Student: The target is the B12-binding N-terminal domain of the trimethylamine corrinoid protein from Methanosarcina barkeri: MANKEEIIAKAKEAITDFDDELAEEVANEALAAGIDPVELIEKGFTAGMEEVGEKFGQGELFLPHVLAAAEAMNSGIKVITPEMEKRKSQTK

The starting nanobody, numbered sequentially along its chain, is: EVQLVESGGGLVQPGRSLTLSCAASGFISSIPFVGWYRQAPGKQRELVAAIVMKSTRYADSVKGRFTISRDNAKNSIYLQMNSLRPEDTALYYCAAIEFFSNDMYWGQGTQVTVSS

Here is the predicted structure of the unmutated complex.
Amino acid sequence: MANKEEIIAKAKEAITDFDDELAEEVANEALAAGIDPVELIEKGFTAGMEEVGEKFGQGELFLPHVLAAAEAMNSGIKVITPEMEKRKSQTK
Amino acid sequence: EVQLVESGGGLVQPGRSLTLSCAASGFISSIPFVGWYRQAPGKQRELVAAIVMKSTRYADSVKGRFTISRDNAKNSIYLQMNSLRPEDTALYYCAAIEFFSNDMYWGQGTQVTVSS
């Protein structure tokens, strides 16, 4: 049984590994587990993008990797955007 | 589509300061990467400074002297260049990656010349 910290770690890994499918999969898993979409974005996807940015600046990664990481993050966000819209309409 | 227009370049003496500005059109607030690159004659284009999400990164040669910033309300990206040296002479480019298209956009560049 995956716990919240495991799901968030997989979200970060999806970004740092440039894995669109994992990003989408972990986003679905997070919603099913009742994880706050904002927390998933901030602690998972965004943390991964920040690691990619740091490695880019150090010369460990290159511009194509930044593009691939952004694509993976985009794939995960597409899954959670409908849920965030629902929460806005329910929470004036 | 993002269009980038740089300004603020010029001829300055060593030790002086310049502020470069990059006016963006389009959806800069959703851009995961903004940065400044430079290219001196006969050399490859190199990263000077970048913002990726909330993190900033500087080339070692400019660390402590240059500061990148962005102002989403003004849709602009800045490079504050202090303590300029002759080796900072280059054509400076603003760059951004647009999140939704995932395309890289470049400005036409602004010349910075540091000499006596």

Tutor: All structures and outcomes here are computed predictions, plausible but unconfirmed by measurement.

Student: Is the V52A variant predicted to bind less well than the starting design?

Tutor: No, comparable binding is predicted. In the binder's CDR2, Val52 rests against target Gly53, and the smaller alanine meets both Gly53 and Phe56. Binder Asn102 also trades its hydrogen bond to the target's Leu67 backbone for contact with Glu71. The starting design remains the incumbent.

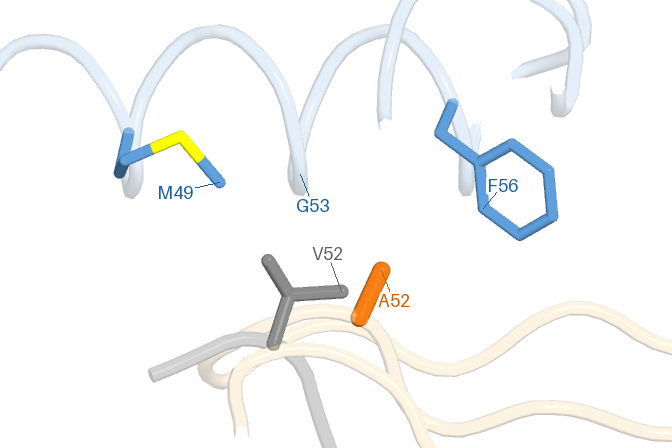
V52A beside target Met49, Gly53 and Phe56, with the old side chain gray, the new one orange and target residues blue. Dashes in these pictures mark polar contacts in a single prediction; the text counts only contacts that most of the models share.

Student: What does S55A do to the strength of the complex?

Tutor: It is predicted to strengthen it slightly. Ser55 in CDR2 only grazes target Glu50, and alanine only brushes target Gly53, Glu54 and Gly57. Such faint contacts do not explain the gain, but S55A is carried forward.

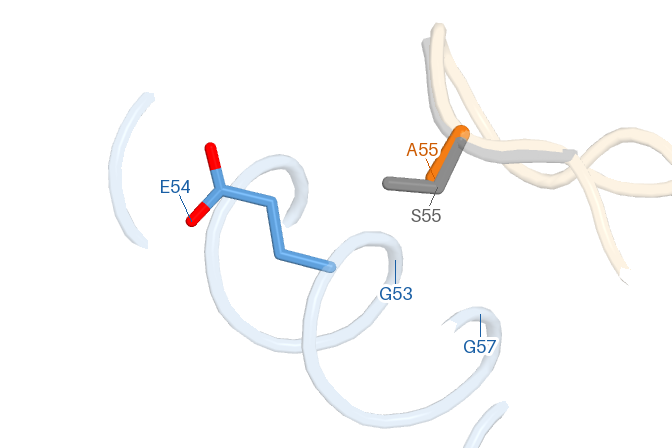
S55A near target Gly53, Glu54 and Gly57, with the old binder laid onto the new pose.

Student: Is the A55H+N102F variant worse at binding than the incumbent?

Tutor: Yes, it is predicted to be worse. In the incumbent, Ala55 skims the target around Gly53, and Asn102 in CDR3 hydrogen-bonds to the target's Leu67 backbone. With both rings introduced, no reliable pose emerges, so neither change can be singled out. Both are dropped.

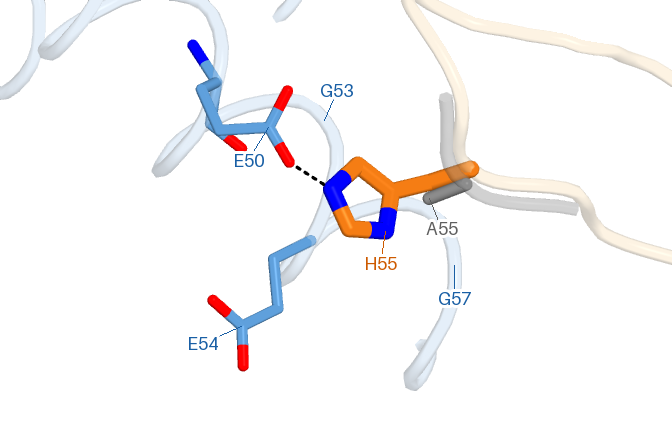
A55H with target Glu50, Gly53, Glu54 and Gly57.

Student: What verdict would you give V52L?

Tutor: Neutral; predicted binding is flat. The incumbent's Val52 lies against target Gly53, Phe56 and Val66. Leucine keeps these and reaches the target's own Val52. Meanwhile binder Phe99 exchanges target Ile77 for Met49, which binder Pro32 no longer meets. A larger hydrophobic residue seems to fit without net benefit, so valine stays.

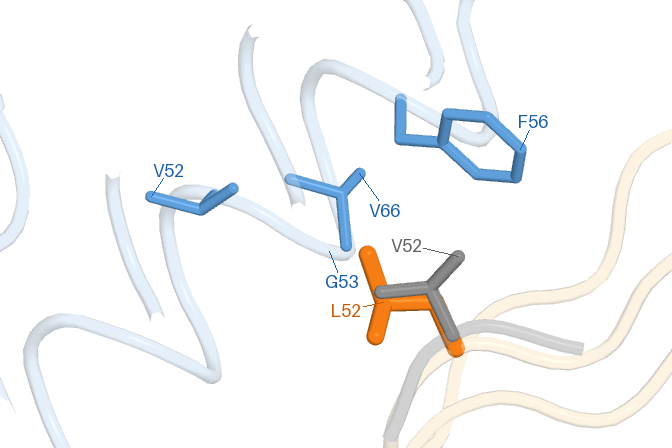
The binder's V52L with target Val52, Gly53, Phe56 and Val66.

Student: Would V52A, now alongside Ala55, be expected to bind better or worse than the incumbent?

Tutor: Worse, by prediction. Alanine trims the side chain that meets target Gly53, Phe56 and Val66, and the variant cannot be placed with confidence. Valine is kept. The same change is neutral in the starting design, so tolerance apparently depends on the surrounding sequence.

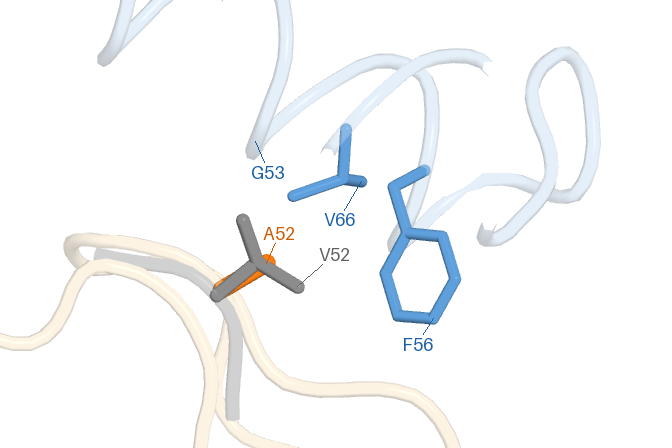
V52A with target Gly53, Phe56 and Val66.

Student: Is predicted binding worse or better with N102L?

Tutor: Far better, as modelled. The binder gives up Asn102's hydrogen bond to the target's Leu67 backbone, and leucine settles against target Glu71. Binder Pro32 also shifts from target Met49 to Ala70. Glutamate has a nonpolar stem below its charged tip, so this stretch of helix may suit a leucine better than a polar amide. N102L joins the incumbent.

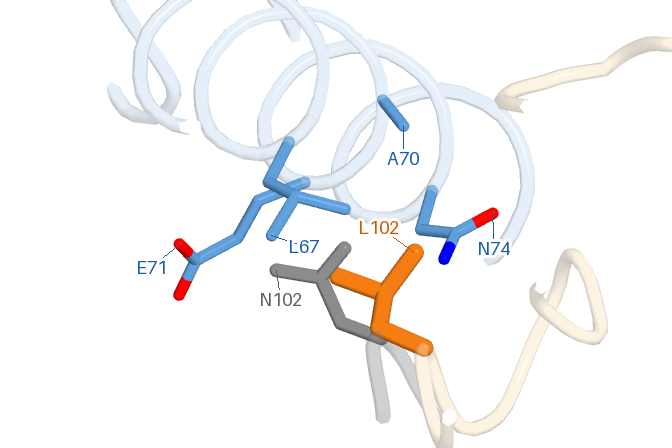
N102L with target Leu67, Ala70, Glu71 and Asn74.

Student: Would P32F+A50M be expected to bind less well than the incumbent?

Tutor: Yes, much weaker binding is predicted. In CDR1, Pro32 meets target Ala70, while phenylalanine adds Val66 and Leu67. In CDR2, Met50 contacts target Phe56 just as alanine does. However, binder Val52 and Met53 lose target Gly53 and Glu50, respectively, and binder Arg57 loses its hydrogen bond to the Phe56 backbone. The combined bulk may dislodge CDR2. Neither change is kept.

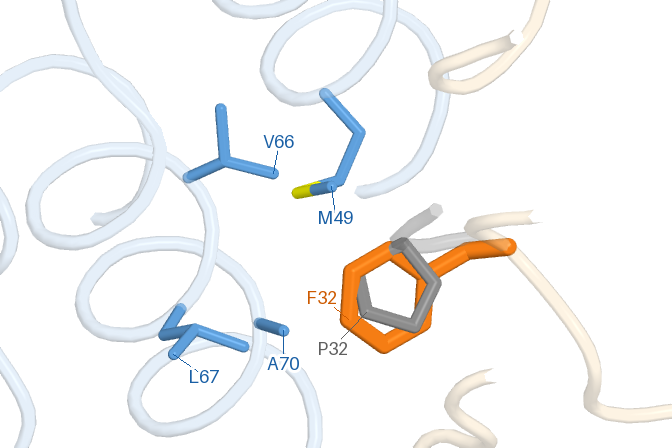
P32F with target Met49, Val66, Leu67 and Ala70.

Student: What does R57Y+F100H do to the strength of the complex?

Tutor: It is predicted to weaken it greatly. Arg57 in CDR2 hydrogen-bonds to the backbone of target Phe56 and Leu61 and lies against Phe56, Gly57 and Phe62. Phe100 in CDR3 bonds through its backbone to target Asn74. Tyrosine probably cannot replace arginine's hydrogen bonding, but with two changes and no dependable pose, the cause stays open. The incumbent stands.

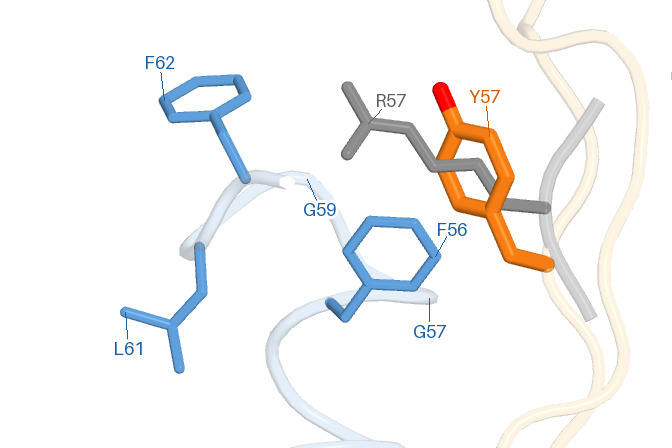
R57Y with target Phe56, Gly57, Gly59, Leu61 and Phe62.

Student: Is the V52S variant worse at binding than the incumbent?

Tutor: Yes, it is computed to be far worse, and it is dropped. Its placement is uncertain, but a small polar serine presumably makes a poor substitute for valine on the nonpolar patch of target Gly53, Phe56 and Val66.

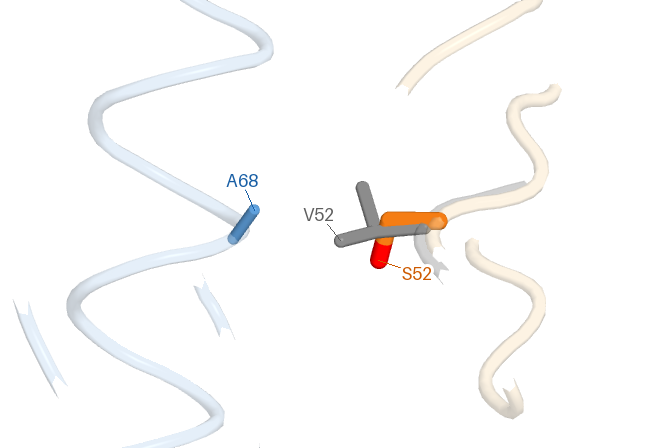
V52S with target Ala68, the old binder laid onto the new pose.

Student: What verdict would you give L102K?

Tutor: Unfavourable; predicted binding goes down sharply. Since binder Leu102 touches target Glu71, lysine might seem to offer a salt bridge, yet no trustworthy pose results. This suggests that nonpolar contact matters more here than opposite charge. Leucine stays.

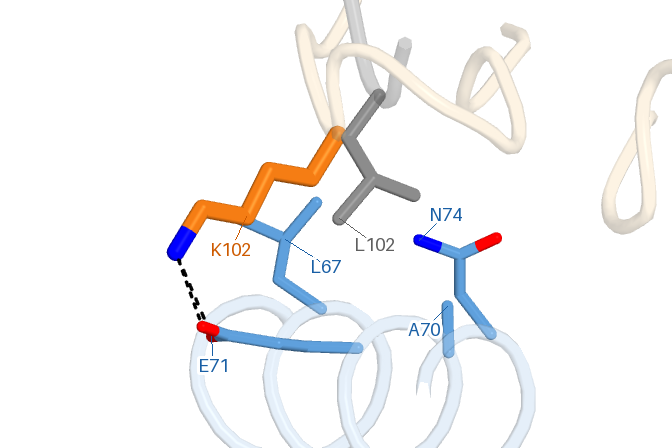
L102K with target Leu67, Ala70, Glu71 and Asn74.

Student: Would P32F+M104E be expected to bind better or worse than the incumbent?

Tutor: Neither; the prediction is about the same. Binder Phe32 adds target Met49 and Val66 to proline's contact with Ala70. In CDR3, Met104 leans on target Leu63, whereas glutamate finds no lasting partner. A gain and a loss may cancel, though neither is isolated. The incumbent is unchanged.

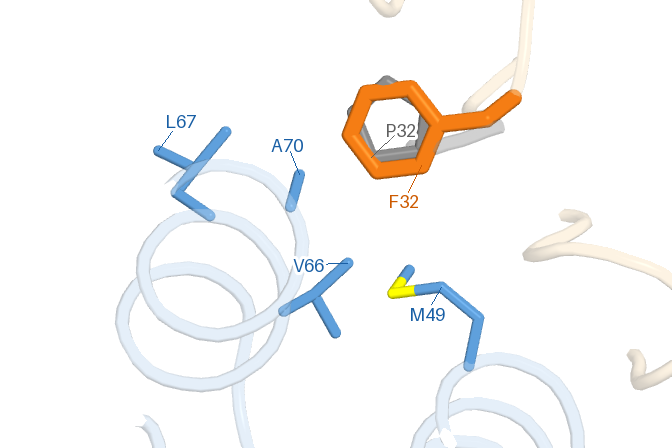
P32F with target Met49, Val66, Leu67 and Ala70.

Student: Is predicted binding worse or better with A55N?

Tutor: Far worse, as modelled. Binder Ala55 hardly reaches target Gly53 and Glu54, while asparagine presses on both and hydrogen-bonds to the Gly53 backbone. But binder Arg57 loses its bond to the target's Phe56 backbone, and binder Pro32 leaves target Ala70. The new contacts appear to cost more elsewhere than they give, so alanine stays.

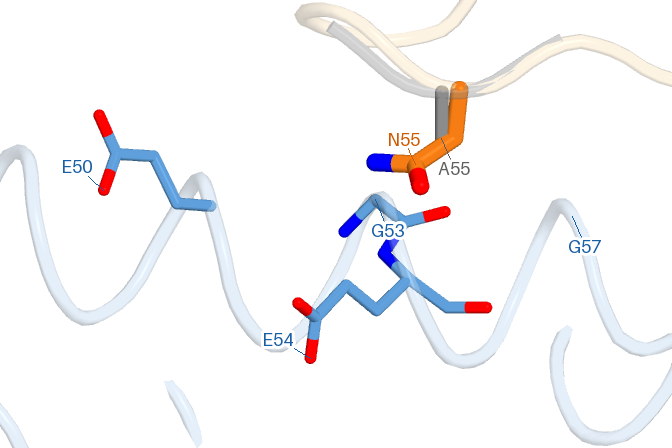
A55N with target Glu50, Gly53, Glu54 and Gly57.

Student: Is P32L+A55S predicted to bind less well than the incumbent?

Tutor: No; better binding is predicted. Binder Leu32 extends proline's contact with target Ala70 to Met49 and Val66, a nonpolar surface that plausibly suits leucine. The restored Ser55 hydrogen-bonds to the target's Glu54 backbone, while binder Phe99 loses target Ile77. Both changes are carried forward, and neither can take sole credit.

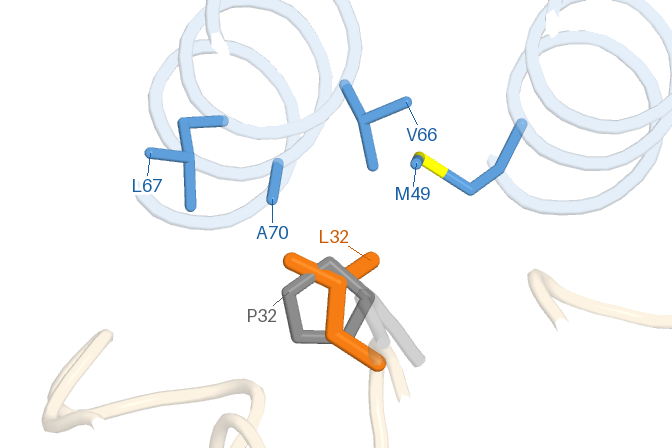
P32L with target Met49, Val66, Leu67 and Ala70.

Student: What does V52T do to the strength of the complex?

Tutor: It is expected to weaken it greatly, and valine is retained. No convincing pose emerges. Threonine is nearly valine's shape, with a hydroxyl replacing a methyl, so polarity is the likely problem against target Gly53, Phe56 and Val66.

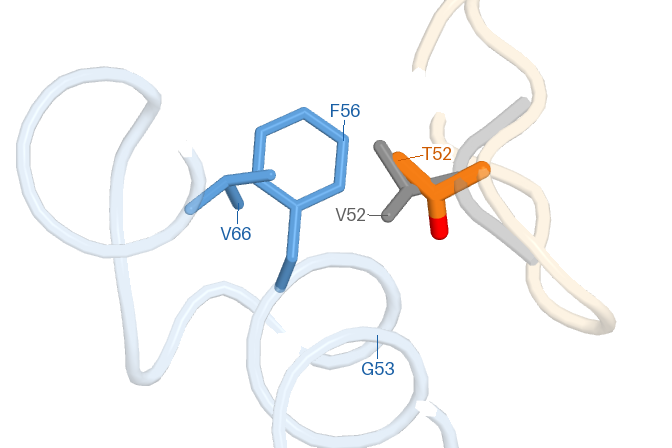
V52T with target Gly53, Phe56 and Val66.

Student: Is the L102G variant worse at binding than the incumbent?

Tutor: Yes, it is predicted to be worse. Glycine loses leucine's contact with target Glu71 and merely skims Leu67. Some contacts appear elsewhere, but binder Phe100 loses its hydrogen bond to target Asn74, and binder Arg57 lets go of target Leu61 and Phe62. Leucine may help seat the whole interface, and it stays.

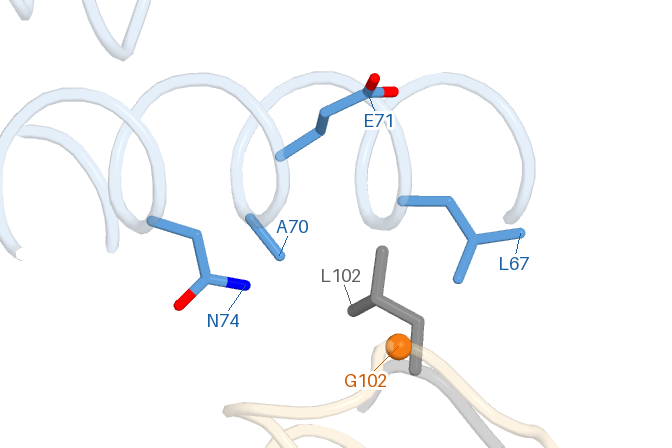
L102G with target Leu67, Ala70, Glu71 and Asn74.

Student: Which design is best overall?

Tutor: The one carrying P32L+N102L, with position 55 back to serine. It is predicted to bind far better than the start, with a confidently modelled interface: EVQLVESGGGLVQPGRSLTLSCAASGFISSILFVGWYRQAPGKQRELVAAIVMKSTRYADSVKGRFTISRDNAKNSIYLQMNSLRPEDTALYYCAAIEFFSLDMYWGQGTQVTVSS

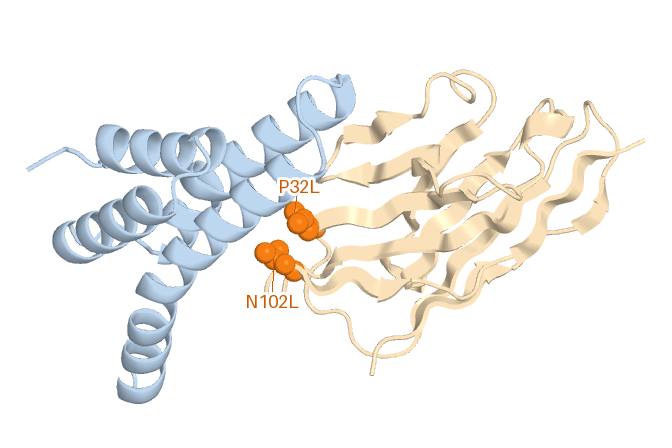
The final complex, with the target pale blue, the binder pale orange and the side chains changed by P32L+N102L as orange spheres.

Student: What does this target want from a binder?

Tutor: The predictions favour nonpolar side chains across its helices. Binder Leu102 on target Glu71 is the clearest single gain. Binder Leu32 covers target Met49, Val66 and Ala70, while position 52 takes valine or leucine against target Gly53, Phe56 and Val66. Binder Phe33 and Ile97 meet target Leu63, and binder Phe99 lies on target Met73, though these are never varied.

Polar contacts complete the modelled interface: binder Arg57 and the small Ser55 bond to target backbone, binder Lys54 forms a salt bridge with target Glu50, and the CDR3 backbone bonds to target Asn74.

The predictions argue against polar residues at binder position 52, where alanine is also risky, against lysine or glycine at 102, and against asparagine at 55. Above all, they favour adding contact only where CDR2 keeps its existing hold.